# Side-chain substitutions in a minibinder against the ribonuclease 3 DRBM domain

The binder covered an exposed β-strand edge and parts of the neighbouring helices on the double-stranded RNA-binding (DRBM) domain of Coxiella burnetii ribonuclease 3. Nothing here was made or assayed; all structures and binding effects were predictions.

Target sequence: DAKSLLQEWLQARRLPLPTYEVKITGEAHAQTFTVNCYVKGLPHKTEGVNTTRRRAEQIAAKRFLELLDD

Starting 93-residue minibinder: MIIVDVRGRIQEFEPTDSLADIANALQKAVNEVMGLPNGAGGVDAFIFYDEATDERSIEFYDPDDNLVLLLEVELDKEKGTVTILKKEDLINQ

The two are predicted to dock like this:
């Protein structure tokens, strides 16, 4: 999955693990999770939005991977 | 000075340290206590903000997605400082 691939890419380059910030909005039965993914030392910050935290995380990580070379 | 004790591994932070740096340092401490690697196979760390309650937390989950450490935190926007309101240590629970 995208989180695992990002983690492997960073570890291969001795870079820090990603930071995931999760903003929860909406009422308890209809929450929206907005996840921002960034890595200290890299200029990118990406976002995933979903009704579950896990899906929002994967979206943010996938978008982050798409910005990286090779 | 902020002091967080993770099963005998004392972590010290300045109130002006970022939540990301605090989370990263604690992630390493939790992995060491649990005998897990840093990175893949270790704990996941998240910084949560719940808009409805205005509550923030830093939460750590093991590879099986179980919560193992939770810190409820408060940010003072005027001072730019962090305060730890609550710690729940669930390691090996």
């Amino acid at each position: 999955d995208a989180k695992s691939l990002l983690q492997e890419w960073l570890q291969a380059r001795r870079l820090p693990l990603p930071t995931y910030e999760v903003k929860i909005t909406g009422e308890a039965h209809a929450q929206t999770f907005t996840v921002n993914c960034y890595v200290k030392g890299l200029p990118h910050k990406t976002e995933g939005v979903n009704t579950t935290r896990r899906r929002a995380e994967q979206i943010a990580a996938k978008r982050f991977l798409e910005l990286l070379d090779d | 000075m902020i002091i967080v004790d993770v099963r005998g591994r004392i972590q010290e932070f300045e109130p002006t340290d970022s939540l990301a740096d605090i989370a990263n340092a604690l992630q390493k401490a939790v992995n060491e206590v649990m005998g897990l690697p840093n990175g893949a196979g270790g704990v996941d760390a998240f910084i949560f903000y719940d808009e409805a309650t205005d509550e923030r937390s830093i939460e750590f989950y093991d590879p099986d997605d179980n919560l193992v450490l939770l810190l409820e935190v408060e940010l003072d926007k005027e001072k730019g400082t962090v305060t730890i309101l609550k710690k729940e240590d669930l390691i090996n629970q």

The binder's third strand paired with that edge, its Ile47 and Tyr49 forming backbone hydrogen bonds along target Tyr20, Val22 and Ile24. Each mutant was built from and compared with the parent sequence, meaning the best design up to that point.

## Ala52Asn

Binder Ala52, in the loop after the third strand, had no lasting contact with the target. Asparagine reduced predicted binding and was not kept. It hydrogen-bonded to the backbone of target Gly26, but binder Glu51 lost its salt bridge to target Lys23, probably a poor trade.

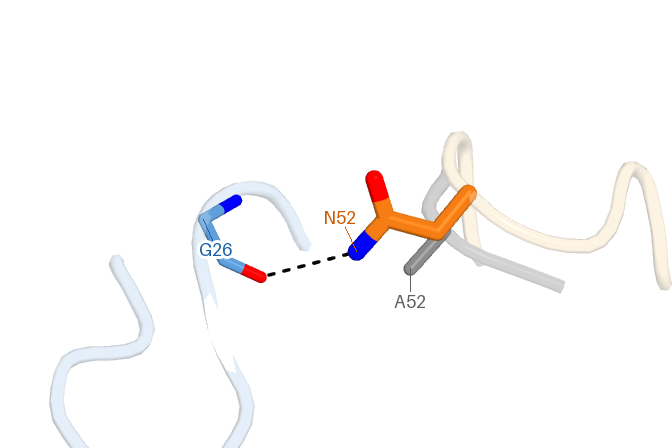
Ala52Asn beside target Gly26, with the old side chain gray, the new one orange and the target blue. Only one of the repeated predictions is pictured each time, with dashes for its possible hydrogen bonds; the text follows the consensus of the predictions, so the two can differ.

## Phe48Ile

On the third strand, binder Phe48 rested against target Val22 and Arg53. Predicted binding was essentially unchanged with isoleucine, so the parent sequence stayed. Ile48 touched target Val22 and Ile24, apparently exchanging one packing partner for another of similar value.

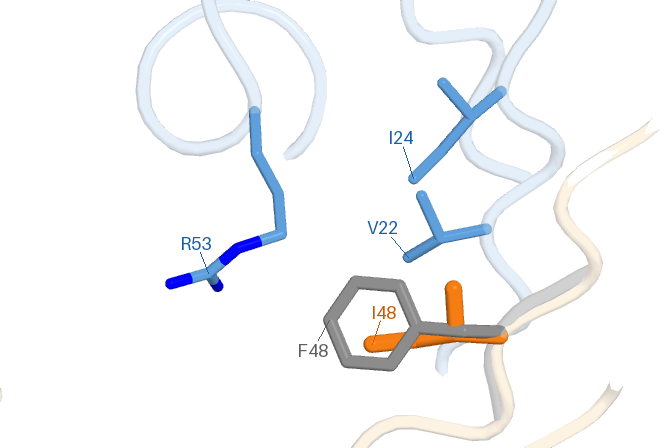
Phe48Ile with target Val22, Ile24 and Arg53.

## Phe46Asp

Binder Phe46, on the same strand, lay among target Tyr20, Val22, Arg53 and Glu57. Substituting aspartate reduced predicted binding. Asp46 still touched Val22 and formed a salt bridge with Arg53, which binder Tyr61 now also contacted, but it sat near the negative Glu57. In this parent sequence, the new charge pair seemingly failed to offset repulsion and lost ring packing.

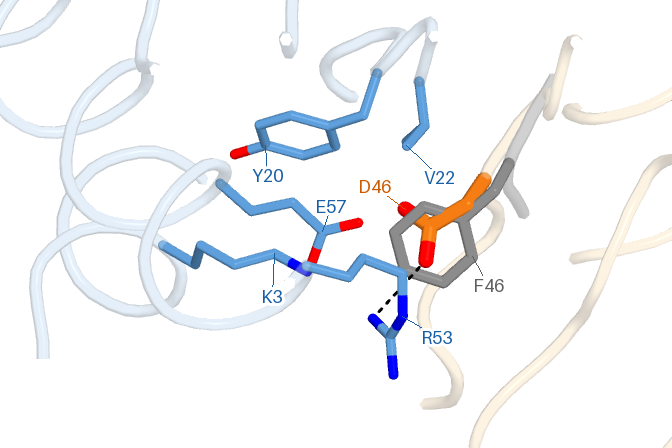
Phe46Asp among target Tyr20, Val22, Arg53 and Glu57.

## Ala40Pro

Binder loop residue Ala40 only grazed Gln7 and Gln11 on a target helix. With proline, predicted binding improved, and this mutant became the parent sequence. Pro40 settled against Gln7, although binder Phe48 lost contact with target Arg53. A somewhat larger nonpolar side chain probably met the helix better.

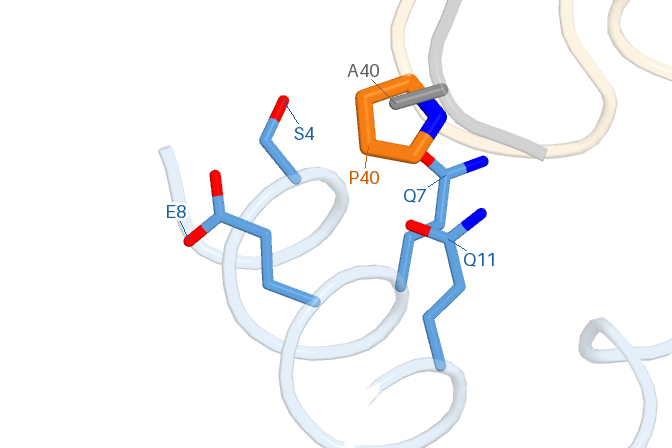
Ala40Pro beside target Ser4, Gln7, Glu8 and Gln11.

## Asp50Ile

Late in the third strand, binder Asp50 made only glancing contact with target Ile24 and Gln31. Isoleucine sharply reduced predicted binding, and the mutant could not be placed reliably on the target. The aspartate's sparse contacts did not explain so large an effect.

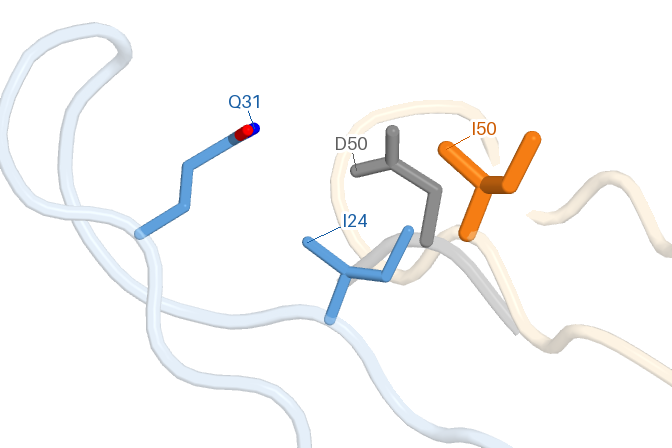
Asp50Ile with target Ile24 and Gln31.

## Phe46Trp

Tryptophan enlarged the binder ring that touched target Tyr20, Val22, Arg53 and Glu57. Predicted binding was greatly reduced. Trp46 lay against target Arg53, Arg54 and Glu57, no longer touching the two strand residues. The indole may have been too bulky for that recess, and a new salt bridge from binder Asp44 to target Arg54 did not compensate.

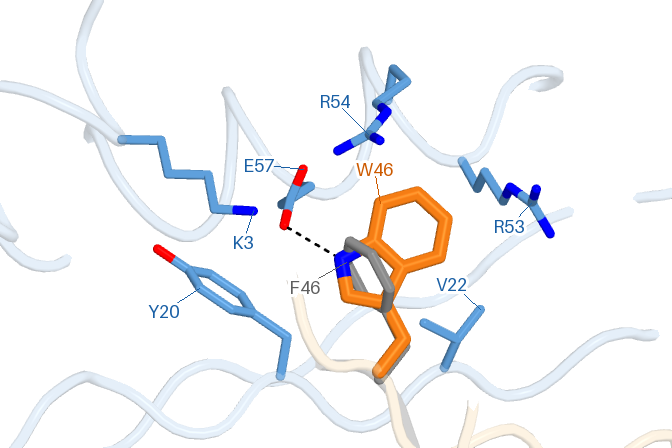
Phe46Trp among target Tyr20, Val22, Arg53, Arg54 and Glu57.

## Pro40Tyr, Phe46Trp, Asp50Ala and Glu51Tyr

Binder Pro40 had touched target Gln7, Phe46 had filled its recess, and Asp50 had brushed target Ile24 and Gln31. Binder Glu51 had a salt bridge to target Lys23, a backbone hydrogen bond with Ile24 and contact with Thr25. Together, the substitutions reduced predicted binding severely, leaving no dependable binding geometry. Phe46Trp had been damaging alone, but the others' shares could not be separated.

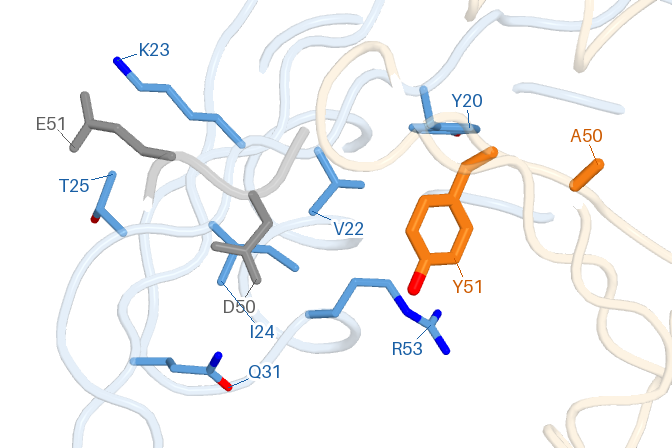
Glu51Tyr and Asp50Ala overlaid on the parent pose, with target Lys23, Ile24, Thr25 and Gln31.

## Asp65Ala

From a binder loop, Asp65 formed salt bridges with target Arg53 and Arg54. Trimming it to alanine reduced predicted binding. Ala65 made no persistent contact, suggesting that the carboxylate had been useful opposite this basic patch.

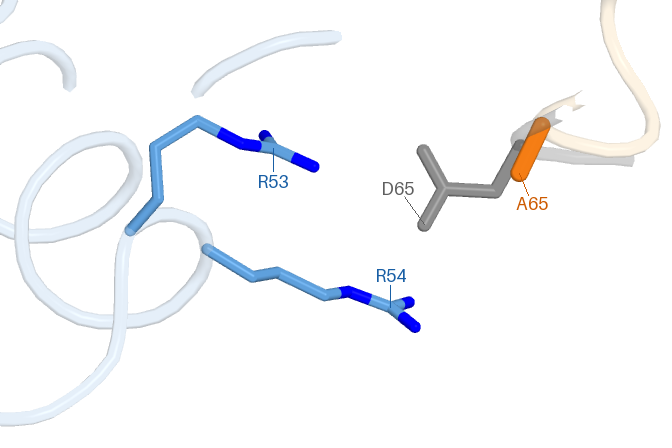
Asp65Ala with target Arg53 and Arg54.

## Gln27Leu, Ala45Tyr, Phe46Asp and Phe48Trp

Gln27, on the binder's first helix, contacted target Leu17. On the binder's third strand, Ala45 skimmed target Tyr20, Phe46 occupied the recess, and Phe48 now lay on target Val22 and Ile24. A large reduction in predicted binding followed, with no trustworthy pose. Two bulkier side chains might have crowded the strand pairing, though no single cause was isolated.

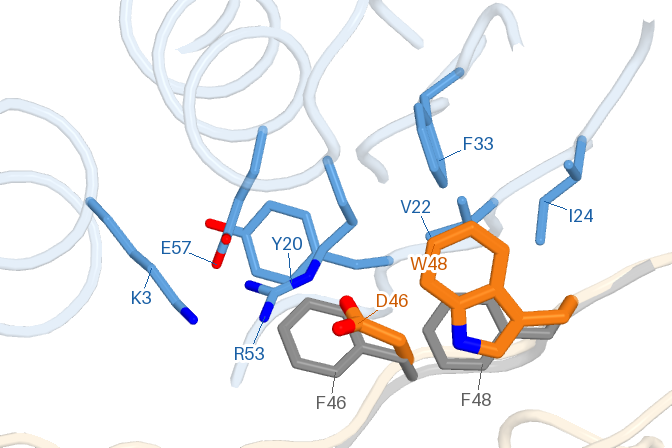
Phe46Asp and Phe48Trp overlaid on the parent pose, with target Tyr20, Val22, Ile24, Arg53 and Glu57.

## Gly39Phe

Binder loop residue Gly39 sat just within reach of target Gln7, Gln11 and Leu17. Phenylalanine strongly reduced predicted binding. Its ring contacted target Gln7, Glu8 and Gln11, but binder Asn38 lost its backbone hydrogen bond to Gln11, and binder Pro40 came off Gln7. Accommodating the ring probably distorted the loop.

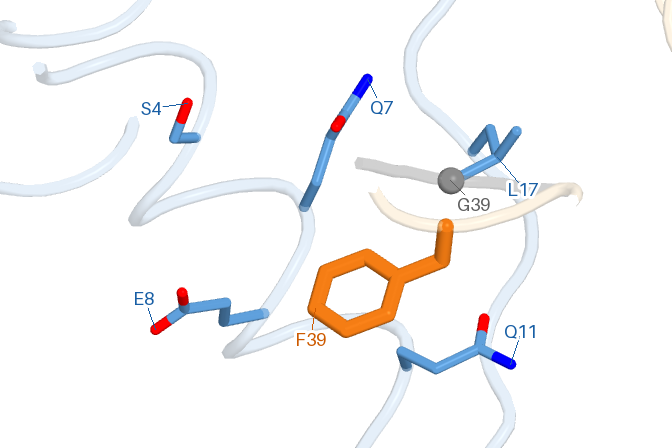
Gly39Phe beside target Gln7, Glu8, Gln11 and Leu17.

## Phe46Tyr

This substitution added a hydroxyl to the binder ring lying among target Tyr20, Val22, Arg53 and Glu57. Predicted binding improved, and Tyr46 joined Pro40 in the parent sequence. The ring kept its packing while gaining hydrogen bonds to target Lys3, Arg53 and Glu57. Tyrosine likely suited a site with a nonpolar floor and a charged rim.

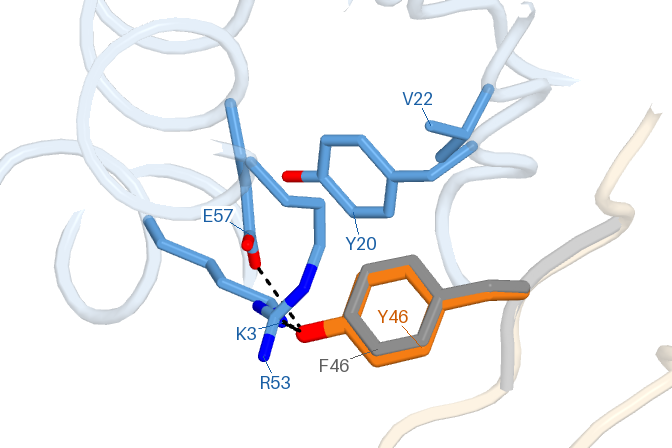
Phe46Tyr among target Lys3, Tyr20, Val22, Arg53 and Glu57.

## Asn24His, Phe48Ile, Glu59Gln and Lys77Glu

Asn24, on the binder's first helix, lightly touched target Pro16 and Leu17, while binder Phe48 contacted target Val22 and Arg53. Binder Glu59 (fourth strand) and Lys77 (a loop) had no regular target partners. The combination improved predicted binding, and all four substitutions were carried forward.

Binder His24 hydrogen-bonded to target Thr19 and the Pro18 backbone, and binder Ile48 met target Val22 and Ile24. The other two positions still made no stable contact. Binder Asp44 gained a salt bridge to target Arg54, while packing against target Tyr38 and Leu17 was lost. His24 was a plausible contributor, since Phe48Ile had earlier been neutral, but it was never tested alone.

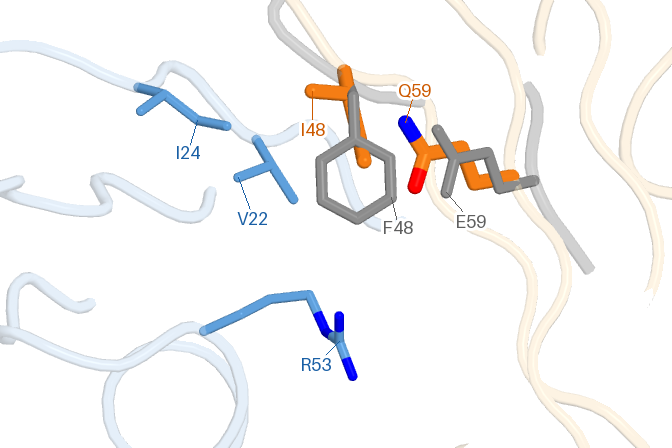
Phe48Ile and Glu59Gln with target Val22, Ile24 and Arg53.

## Tyr61Phe

Tyr61, on the binder's fourth strand, leaned against target Arg53. Removing its hydroxyl left predicted binding about the same, and tyrosine was retained. Phe61 made the same contact, so the ring appeared to be the useful part.

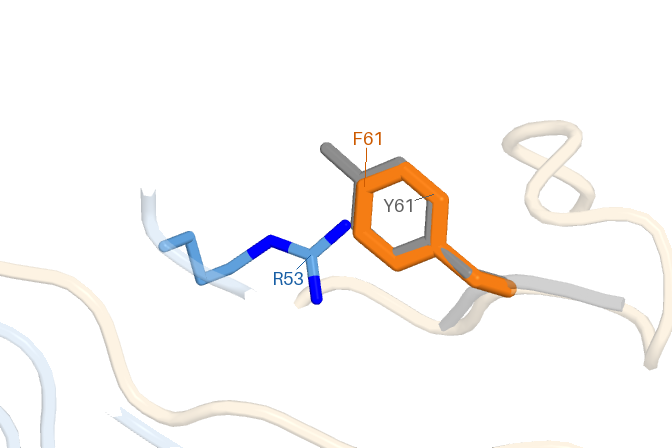
Tyr61Phe beside target Arg53.

## Tyr46Asp

Binder Tyr46 filled the recess and, in this parent sequence, hydrogen-bonded to target Lys3 and Glu57. With aspartate, predicted binding was roughly unchanged, and the substitution was not adopted. Asp46 again touched target Val22, paired with Arg53 and sat near Glu57. Binder His24 and Pro40 gained packing on target Leu17 and Glu8 respectively, though His24 lost its bond to target Thr19. These contacts did not clearly explain why aspartate was now tolerated; the intervening substitutions may have lessened reliance on the ring.

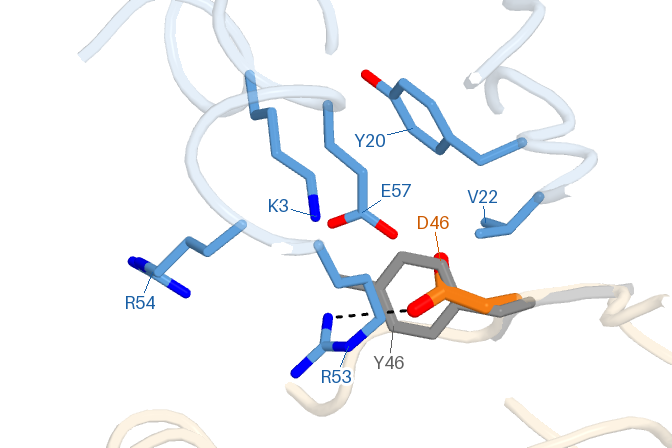
Tyr46Asp among target Lys3, Tyr20, Val22, Arg53 and Glu57.

## Tyr61Arg

Arginine replaced the binder ring resting on target Arg53. Predicted binding was reduced by a wide margin. The binder adopted a different pose, in which Arg61 had no consistent target contact. A positive charge facing Arg53 was probably repelled where either aromatic ring had fitted.

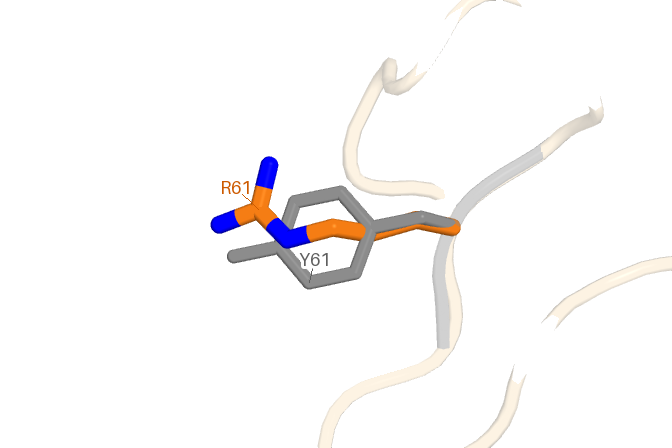
Tyr61Arg, with the old binder overlaid on the new pose and no target residue near enough to draw.

## Tyr49Arg

Binder Tyr49 paired through its backbone with target Val22 and Ile24 and lay against Lys23. The arginine mutant showed reduced predicted binding. The backbone bonds survived, but position 49 no longer touched Lys23, and binder Glu51 traded its salt bridge with that lysine for simple packing. A ring likely suited the lysine's aliphatic stem better than another positive side chain did.

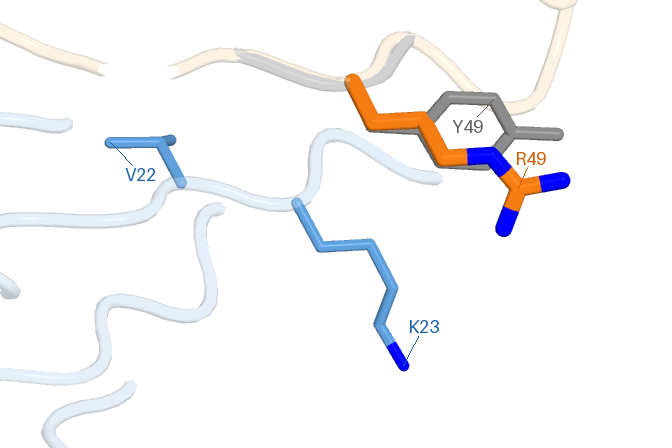
Tyr49Arg with target Val22 and Lys23.

## Pro40Gly, Tyr46Phe, Ile48Val and Glu72Lys

Binder Pro40 touched target Gln7, Tyr46 hydrogen-bonded to target Lys3 and Glu57, and Ile48 covered target Val22 and Ile24. Glu72, on the binder's fifth strand, had no lasting contact. Changing all four reduced predicted binding. Gly40 only brushed the target helix, Phe46 packed without hydrogen bonds, Val48 reached only Ile24, and Lys72 found no partner. Binder Asp44 also lost its bridge to target Arg54. Several small losses may have added up.

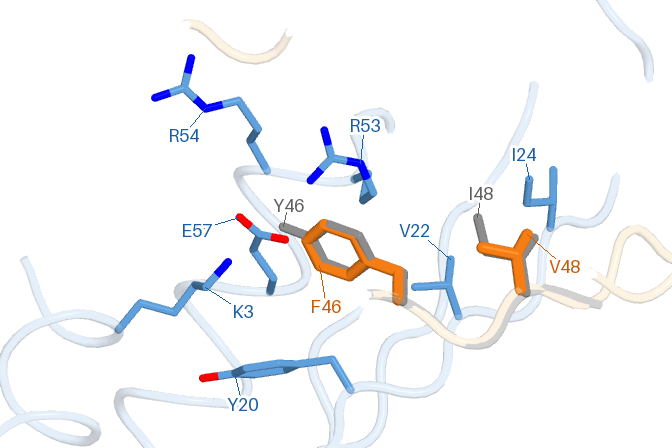
Tyr46Phe and Ile48Val with target Lys3, Tyr20, Val22, Ile24, Arg53 and Glu57.

## Pro40Leu

Leucine replaced the binder proline that sat against target Gln7. No appreciable change in predicted binding resulted, so proline stayed. Leu40 instead contacted target Ser4 and Glu8, suggesting that packing against this helix mattered more than proline's rigidity.

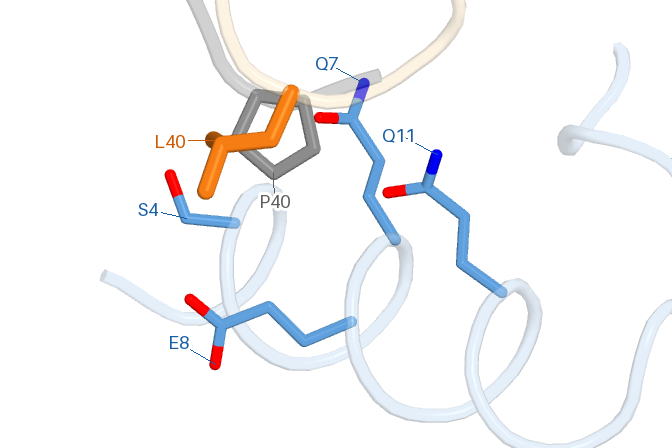
Pro40Leu beside target Ser4, Gln7, Glu8 and Gln11.

## The design with Asn24His, Ala40Pro, Phe46Tyr, Phe48Ile, Glu59Gln and Lys77Glu

The best design carried these six substitutions. Its predicted binding was greatly improved over the start, and its interface was modelled with confidence.

Final sequence: MIIVDVRGRIQEFEPTDSLADIAHALQKAVNEVMGLPNGPGGVDAYIIYDEATDERSIQFYDPDDNLVLLLEVELDEEKGTVTILKKEDLINQ

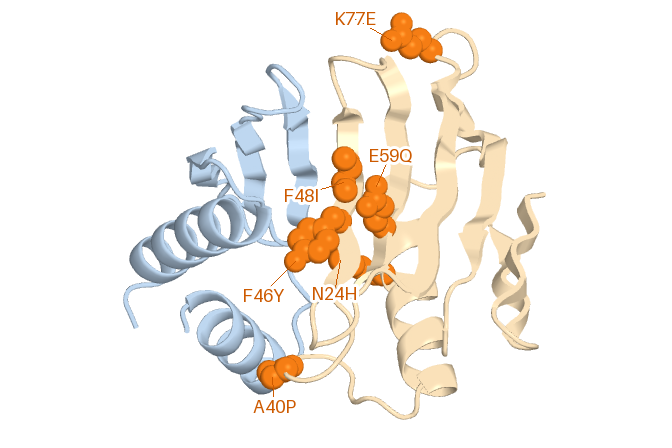
The final complex, with the target pale blue, the binder pale orange and side chains that differ from the start as orange spheres.

## What the predictions favored on this target

The favored interface was built on backbone pairing from binder positions 47, 49 and 51 to target Tyr20, Val22 and Ile24. At binder position 46, tyrosine did better than phenylalanine, while aspartate was tolerated only in the later background. Position 48 accepted isoleucine or phenylalanine, and 49 favored tyrosine over arginine.

Around that strand, the predictions favored proline or leucine at binder position 40, glycine at 39 and an aromatic ring at 61. Binder His24 added hydrogen bonds, though its own contribution remained uncertain. Acidic binder residues 21, 44, 51 and 65 met the target's lysines and arginines, with only Asp65 tested alone.

The substitutions to avoid were tryptophan at binder position 46, phenylalanine at 39, isoleucine for Asp50, removal of the charge at 65, and arginine at 49 or 61, where the target was already positive.